# Side-chain swaps in a minibinder against an Mce-associated membrane protein

The target is an Mce-associated membrane protein from Actinomycetes.

Target sequence: MRTWTSTSLVAALAALLCAGCSSPTPQATVPPPSGSTPATSPSPPPGSGLRLPSASPITPTAPAGTPSTVPPPPTAPTAATTDFRDPVAVTRAWMTQWCASDYRQPRNNNVERATVFATTAGKTADLQAGDSEASHRAVVEQKLSTRCDRITAEIIPEAPRGEGQVYVRATATRTLLAADVAFQTEPVLTTRAVLRQPDGRWLVDVHVEAG

Starting binder sequence: MSYKKDVILNIGGTKYIFKKYEDEDGDTLSLLKKINSTKKIYYVLKVKGDDITLYRVEEKDLFQ

Predicted complex (target, then binder):
């Protein structure tokens, strides 16, 4: 059993928190609130330790959530429109589903939507690396979504190849949204093993560390 | 300070640290940082009803 190729440091930190259950591992040191004299506290310290920054609010970048003038995105690839004999085409179709998320949809809906393009092992690994229930509640509370465009996929030429195995690098430009208002655009990159099945179809398998 | 719980969000295949606070008016402040970023930048979301105000702040400025 391997740890996921996403850095297991996060999983190790969670395991350390569980292993330390007999020791206090909440916010480690609760400093006394606002100093030494709560008996004369000038005001209750709401959410102390975090200050609203003095910087100006950012202007949303080309928001996908602006309702009026943005044309709808092109239709995403489906199983019917995807050439499963081409591992690059399958990976692009998979990335189109996996990269995007919407707070209105069930937890890990992106992984579920990508199922038709993935091996069972690849899907299982993505579910294990995906949102927990607590993470999904936070996503819903903050109305967080992503949309992806400029999706590319290419076989990594320097990686090993077998008759039924290639490694494909998928990239996209991702827009993050809060309450359907775009606030950041960033690149996304993932490398996947892509495996030919007995029926000749290529499917996206597990994440692979590319370095 | 209200109870804070670090949550790892997986948004479209990218992981973020998410922390939630309340300010003095009861409005929600949410701190979001991309995991494994070498940048010391946070995105702060202030949510008031349906209004969201976004801030991009350096870590050194969060607890002035």
């Amino acid at each position: 059993m391997r740890t996921w190729t996403s850095t297991s440091l996060v999983a190790a930190l969670a395991a350390l928190l569980c292993a330390g259950c007999s020791s206090p591992t909440p916010q480690a040191t609760v400093p006394p609130p606002s100093g030494s004299t709560p008996a004369t506290s000038p005001s209750p310290p709401p959410g102390s330790g975090l200050r609203l920054p003095s910087a100006s609010p950012i202007t949303p970048t080309a928001p996908a959530g602006t309702p009026s003038t943005v044309p709808p995105p092109p239709t995403a690839p489906t199983a019917a429109t995807t050439d499963f004999r081409d591992p690059v085409a399958v990976t692009r179709a998979w990335m189109t589903q996996w990269c995007a998320s919407d707070y209105r949809q069930p937890r890990n809906n992106n992984v579920e939507r990508a199922t038709v393009f993935a091996t069972t092992a690849g899907k299982t690994a993505d579910l294990q690396a995906g949102d927990s229930e607590a993470s999904h509640r936070a996503v819903v509370e903050q109305k967080l979504s992503t949309r992806c465009d400029r999706i590319t996929a290419e076989i990594i030429p320097e990686a090993p190849r077998g008759e039924g195995q290639v490694y494909v690098r998928a990239t996209a430009t991702r827009t993050l949204l809060a309450a359907d208002v775009a606030f950041q655009t960033e690149p996304v990159l993932t490398t996947r093993a892509v495996l030919r099945q007995p029926d000749g179809r290529w499917l996206v398998d597990v994440h692979v560390e590319a370095g | 300070m209200s109870y804070k719980k670090d949550v790892i969000l997986n948004i479209g295949g990218t992981k973020y640290i998410f922390k939630k606070y309340e300010d003095e008016d009861g409005d929600t402040l949410s701190l979001l940082k991309k995991i494994n970023s070498t940048k010391k930048i946070y995105y702060v979301l202030k949510v008031k009803g349906d209004d969201i105000t976004l801030y991009r702040v350096e870590e050194k400025d969060l607890f002035q």

All structures and binding effects described here are computed predictions, not experimental measurements.

## N10R and L54F

Together, N10R and L54F are predicted to weaken binding, so the starting binder remains the parent, the best design so far. In the parent, N10 on strand 1 hydrogen-bonds to target A129 and D131, while L54 on strand 5 rests against target I58 and F183. The new design cannot be placed reliably. Either larger side chain might crowd its site, but their effects cannot be separated.

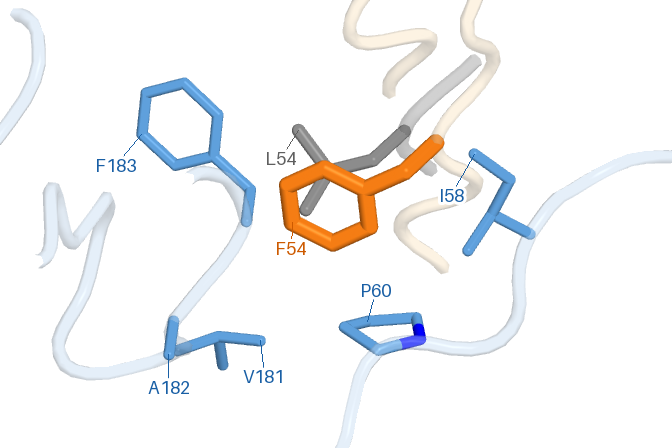
L54F beside target I58, P60, V181 and F183, with the old side chain gray, the new one orange and target residues blue. The close-ups each come from a single predicted structure, whose polar contacts are dashed; some don't hold up in repeat predictions, and the text doesn't count them.

## Y43V

Y43V leaves predicted binding about the same and is not kept. On binder strand 4, tyrosine lies against target F183 and Q184, whereas valine reaches only F183 in a shifted pose. A small nonpolar side chain appears sufficient here.

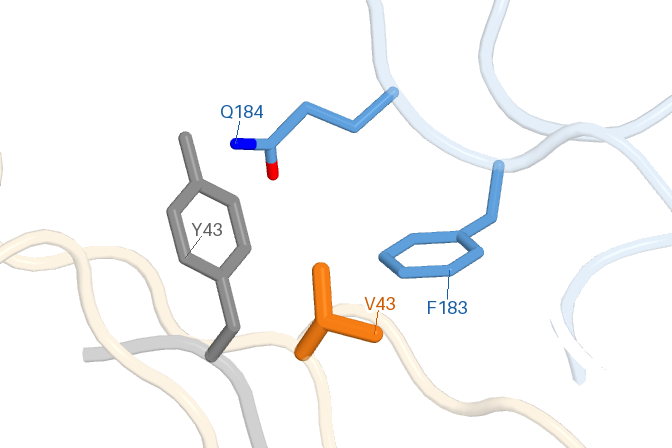
Y43V next to target F183 and Q184.

## M1T and K46L

The design with M1T and K46L is expected to bind much like the parent, which stays. Threonine gives up the terminal methionine's contact with target G47, while leucine settles against target L52, which lysine only grazes. These changes may offset each other, or both may matter little.

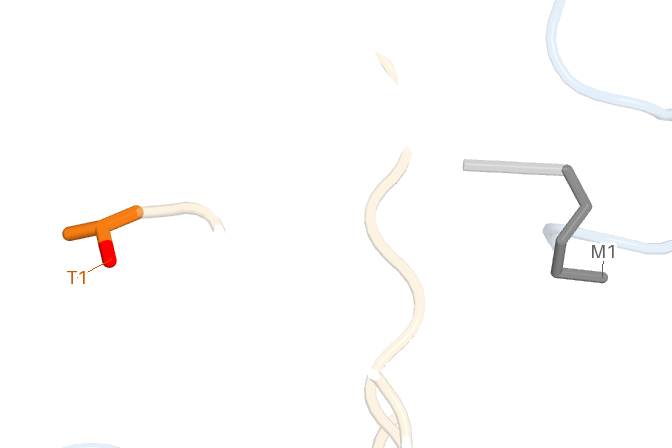
M1T, with the old binder overlaid on the new pose and no target residue near enough to draw.

## K4Y and N10P

Combining K4Y with N10P has no clear effect on predicted binding, and neither is retained. Binder position 4 makes no lasting target contact as either residue. Proline still touches target D131 but lacks asparagine's hydrogen bonds, which suggests those bonds are dispensable.

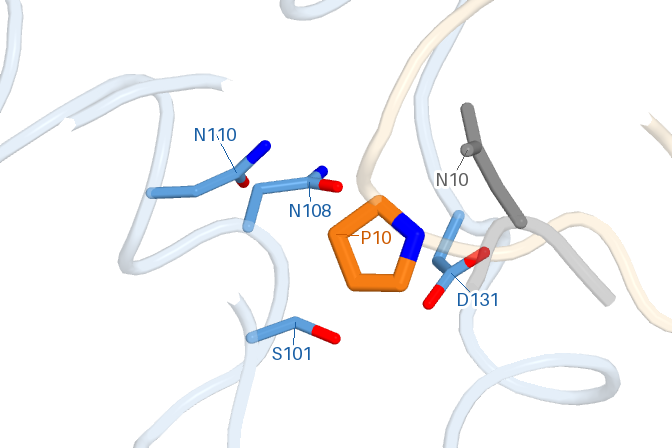
N10P near target S101, N108, N110 and D131, with the old binder overlaid on the new pose.

## M1E

Predicted binding holds steady with M1E, so the parent is unchanged. Glutamate loses methionine's contact with target G47, and binder F63 leaves target L50 as the pose shifts. Neither contact seems to contribute much.

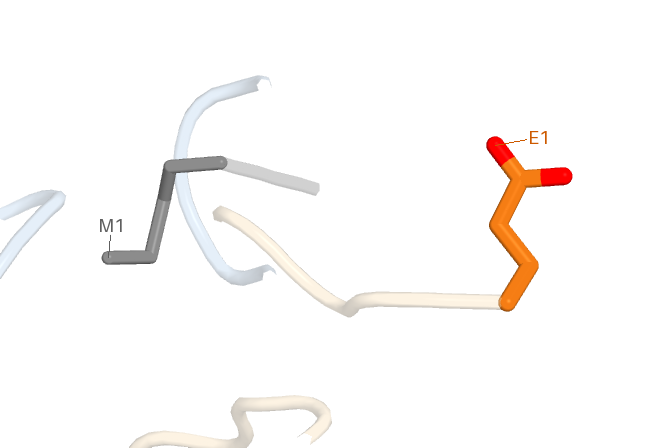
M1E, with the old binder superposed on the new pose and no target residue within drawing range.

## M1N

M1N is predicted neither to strengthen nor to weaken binding and is set aside. Binder position 1 again parts from target G47, and binder F63 from target L50. The terminus apparently tolerates both charged and neutral polar residues.

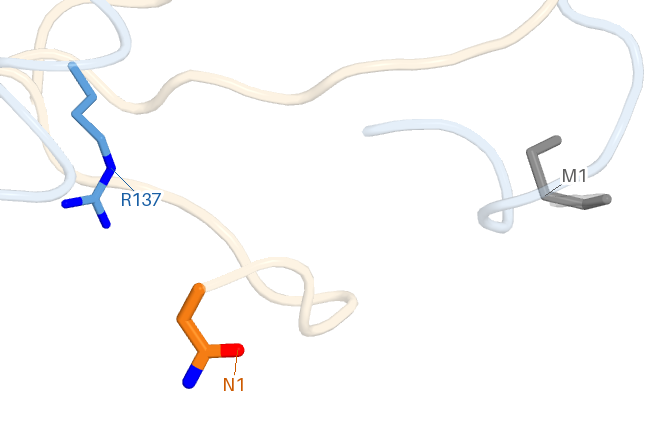
M1N near target R137, with the old binder laid over the new pose.

## N10G

N10G makes little difference to predicted binding and is not adopted. Glycine removes the side chain that hydrogen-bonds to the backbone of target A129 and leans on target D131. The result fits a minor role for asparagine, although the pose is too uncertain to show what replaces these contacts.

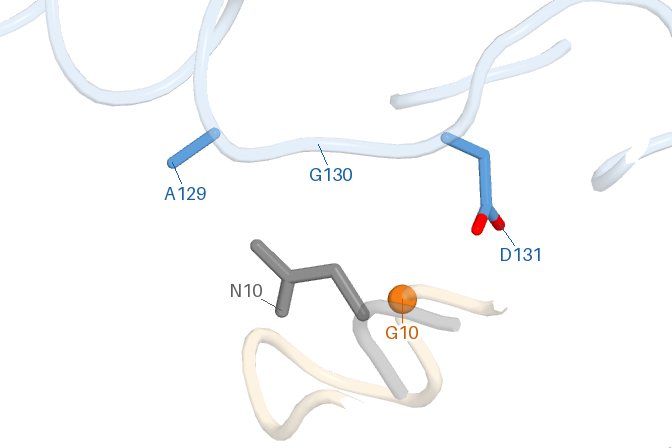
N10G beside target A129, G130 and D131.

## L9T

The L9T swap is predicted to weaken binding, and the parent stands. Leucine on binder strand 1 sits against S135 in a target helix, while the threonine design has no dependable pose. A shorter, more polar side chain may cover that helix less well.

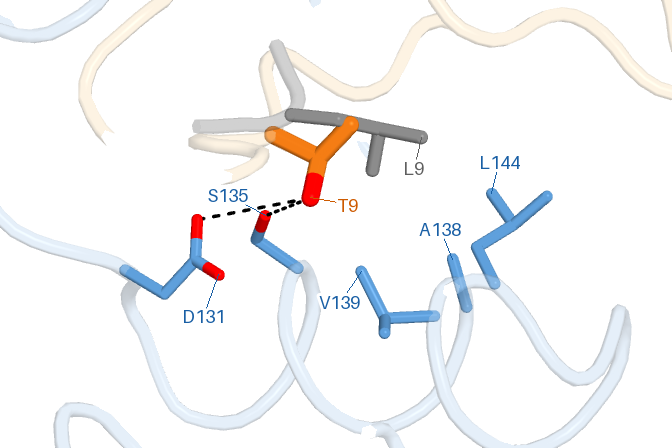
L9T among target D131, S135, A138, V139 and L144.

## K4Y and G13N

With K4Y and G13N, predicted binding weakens, so both are dropped. In the parent, loop residue G13 lightly brushes target W98 and R174; the new design's placement is uncertain. Since K4Y is tolerated alongside N10P, suspicion falls on G13N, though it is not tested alone. The turn may need backbone angles that glycine adopts most easily.

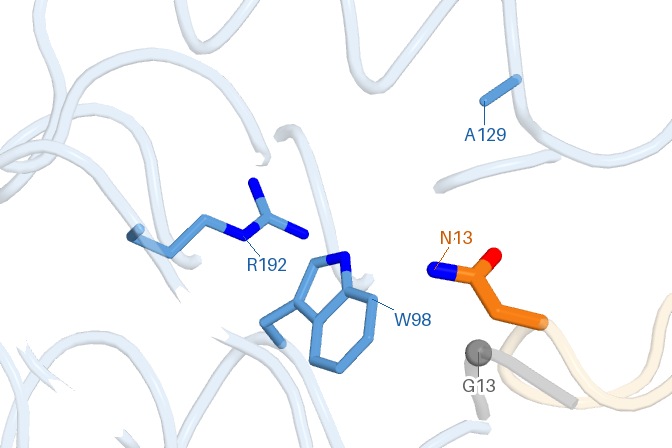
G13N near target W98, A129 and R192.

## M1E and R56E

Pairing M1E with R56E leaves expected binding level with the parent, which is retained. Binder position 1 loses target G47, while E56 lies closer against target I58 than arginine does. Binder T14 also gains a hydrogen bond to target E186, but the rearrangement brings no net predicted benefit.

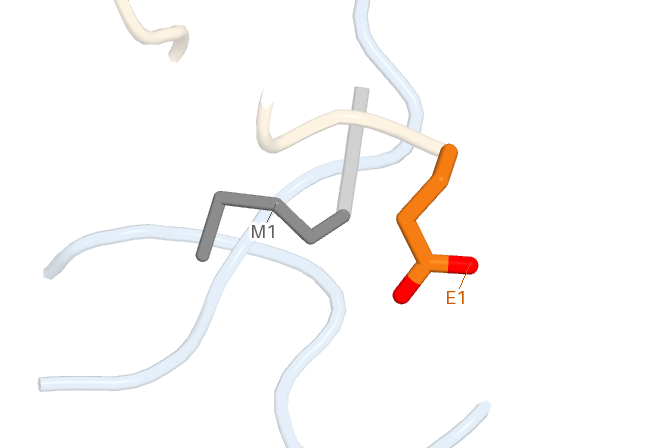
M1E, with the old binder overlaid on the new pose and no target residue close enough to show.

## F18L

F18L is predicted to strengthen binding, and this design becomes the parent. Phenylalanine on binder strand 2 contacts A138 and Q142 of the target helix, whereas leucine keeps only Q142. As the pose shifts, binder I11, L32 and L54 gain contacts with target V139, L144 and P60, respectively, although binder Y43 loses its packing against target Q184. The smaller side chain plausibly lets other nonpolar residues seat more closely, so giving up a local contact can improve the wider fit.

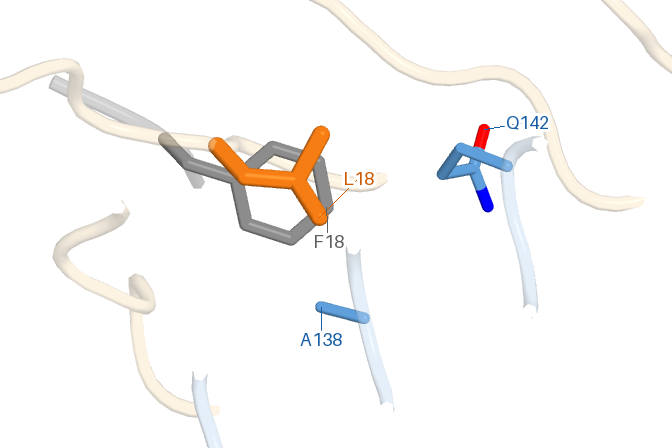
F18L against target A138 and Q142.

## N10V and L54I

Adding N10V and L54I is predicted to strengthen binding greatly, and both pass into the new parent. Valine gives up asparagine's hydrogen bonds to target A129 and D131, but keeps the contact with target G130 and a backbone hydrogen bond to target S135.

Isoleucine preserves leucine's backbone pairing with target I58 and its packing against target I58 and F183, while trading target P60 for A178 and V181. Elsewhere, binder L32 moves from target L144 to F183, and binder L45 meets target Q142. Both new residues branch at the beta carbon, a shape that favors strands, and isoleucine may fit this hydrophobic patch better. Neither swap is tested alone, so the gain belongs to the pair.

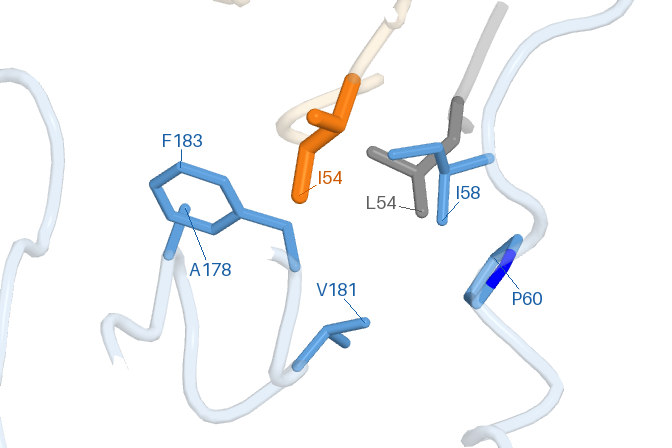
L54I among target I58, P60, A178, V181 and F183.

## Y43Q

Y43Q weakens predicted binding and is not carried forward. In the current parent, tyrosine touches target I58, F183 and Q184 and hydrogen-bonds to Q184. Glutamine keeps only F183, while binder L32 and L45 slip away from target F183 and Q142, respectively. Valine is tolerated in an earlier parent with similarly limited reach, so the likelier problem is a polar amide on a hydrophobic surface.

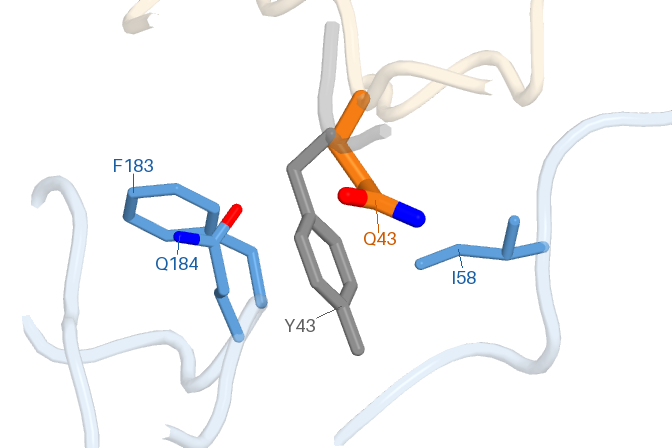
Y43Q beside target I58, F183 and Q184.

## Y43I and R56E

Together, Y43I and R56E are predicted to strengthen binding, making this design the parent. Isoleucine retains only target F183 among tyrosine's partners, and glutamate merely skims target I58, against which the previous parent's arginine rests. These reduced contacts do not explain the gain. Isoleucine may suit both the strand and the aromatic surface, and R56E shows no benefit earlier alongside M1E. That comparison involves a different parent, however, so neither swap can take sole credit.

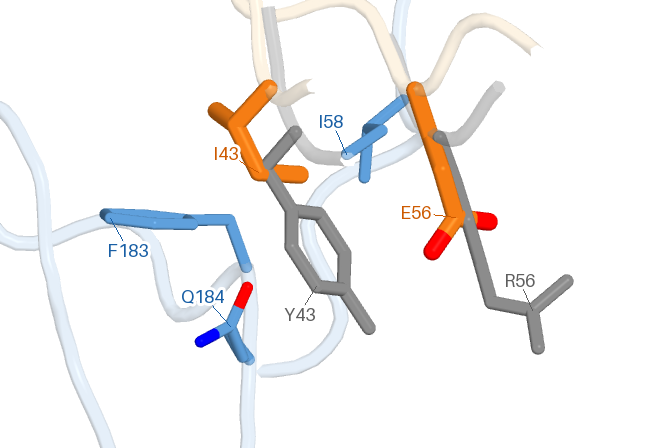
Y43I and R56E with target I58, F183 and Q184.

## G12S and K20R

Predicted binding is essentially unchanged by G12S with K20R, and the parent stays. Serine keeps glycine's backbone hydrogen bond to target R174, adds hydrogen bonds to target W98 and N110, and touches target C99. Arginine preserves lysine's salt bridge with target E141. The added polar contacts may only repay the cost of displacing water.

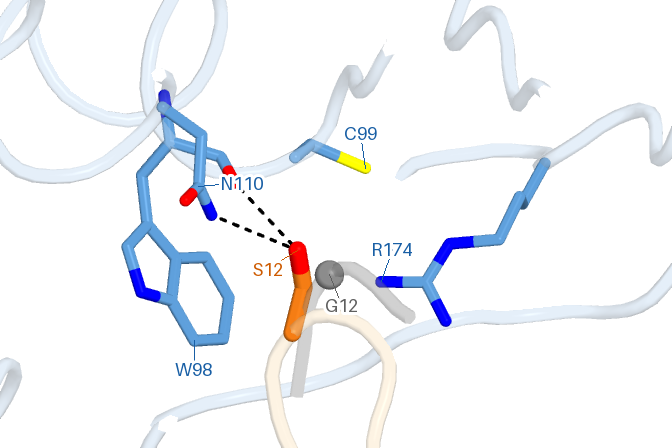
G12S among target W98, C99, N110 and R174.

## Y55F

Y55F has little effect on modelled binding and is not kept. Phenylalanine still lies along target P53, S56 and P57, losing only A55 from tyrosine's partners. The ring, rather than its hydroxyl, appears to do the work on this proline-rich target loop.

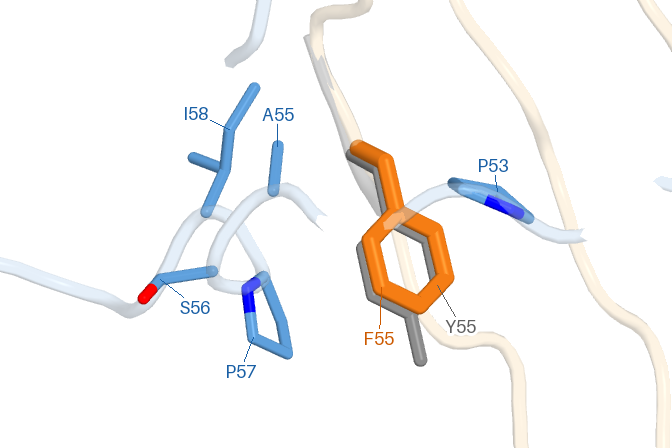
Y55F along target P53, A55, S56, P57 and I58.

## V10E

The V10E design is expected to bind about as well as the parent and does not replace it. Glutamate touches target G130 as valine does, and its backbone hydrogen-bonds to target S135. That bond needs no particular side chain, which may explain why a charge is tolerated.

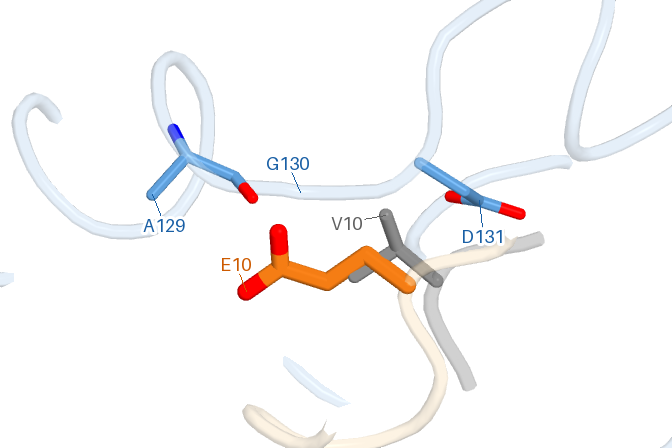
V10E near target A129, G130 and D131.

## V10I

With V10I, predicted binding stays level, so valine is retained. Isoleucine keeps the contact with target G130 and forms the backbone hydrogen bond to target S135. Its extra carbon seems to find nothing useful to fill.

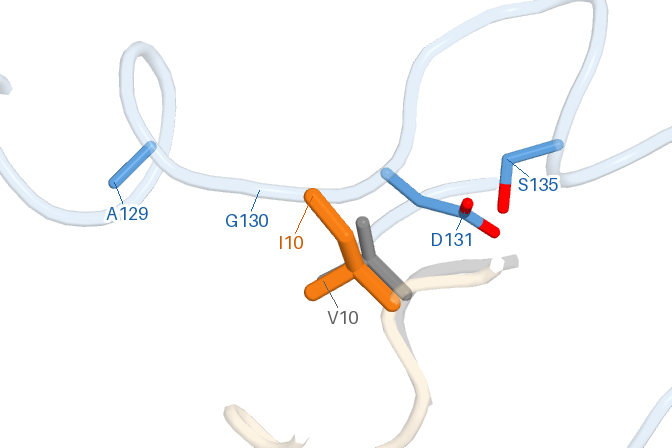
V10I near target A129, G130, D131 and S135.

## The combined swaps: N10V, F18L, Y43I, L54I and R56E

The best design overall carries N10V, F18L, Y43I, L54I and R56E. It is predicted to bind far more strongly than the starting binder, and its interface is modelled with confidence.

Final binder sequence: MSYKKDVILVIGGTKYILKKYEDEDGDTLSLLKKINSTKKIYIVLKVKGDDITIYEVEEKDLFQ

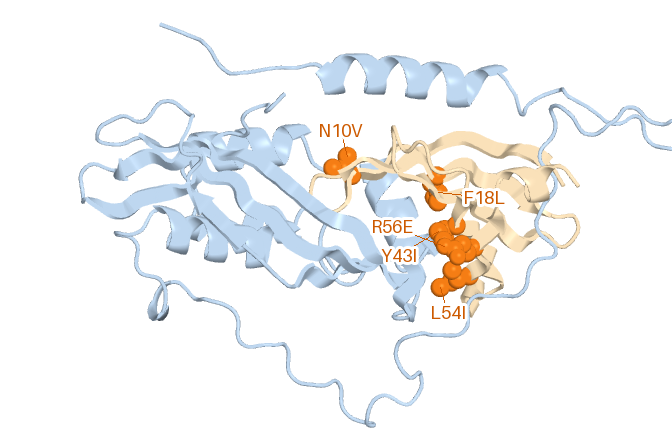
The whole final complex, with the target pale blue, the binder pale orange and side chains that differ from the start as orange spheres.

## What the target wants from a binder

The predictions favor aliphatic side chains around target F183, supplied by binder L32, I43 and I54, with I54 also pairing its backbone with target I58. Against the target helix, they favor leucine over threonine at binder position 9 and over phenylalanine at position 18. An aromatic ring at binder position 55 covers the target loop around P53 and P57.

Polar contacts complete the modelled interface, though most are not tested directly. Target R174 hydrogen-bonds to binder T14 and to the backbone of binder I11 and G12. Binder Y16 and S30 bond to target E186 and Q142, respectively, and either lysine or arginine at binder position 20 pairs with target E141. Binder positions 1 and 10 accept varied chemistry.

The predictions disfavor glutamine at binder position 43 and, less certainly because they come from paired swaps, G13N and the combination of N10R with L54F. Overall, they appear to reward well-fitting nonpolar side chains more than added bulk or extra hydrogen bonds.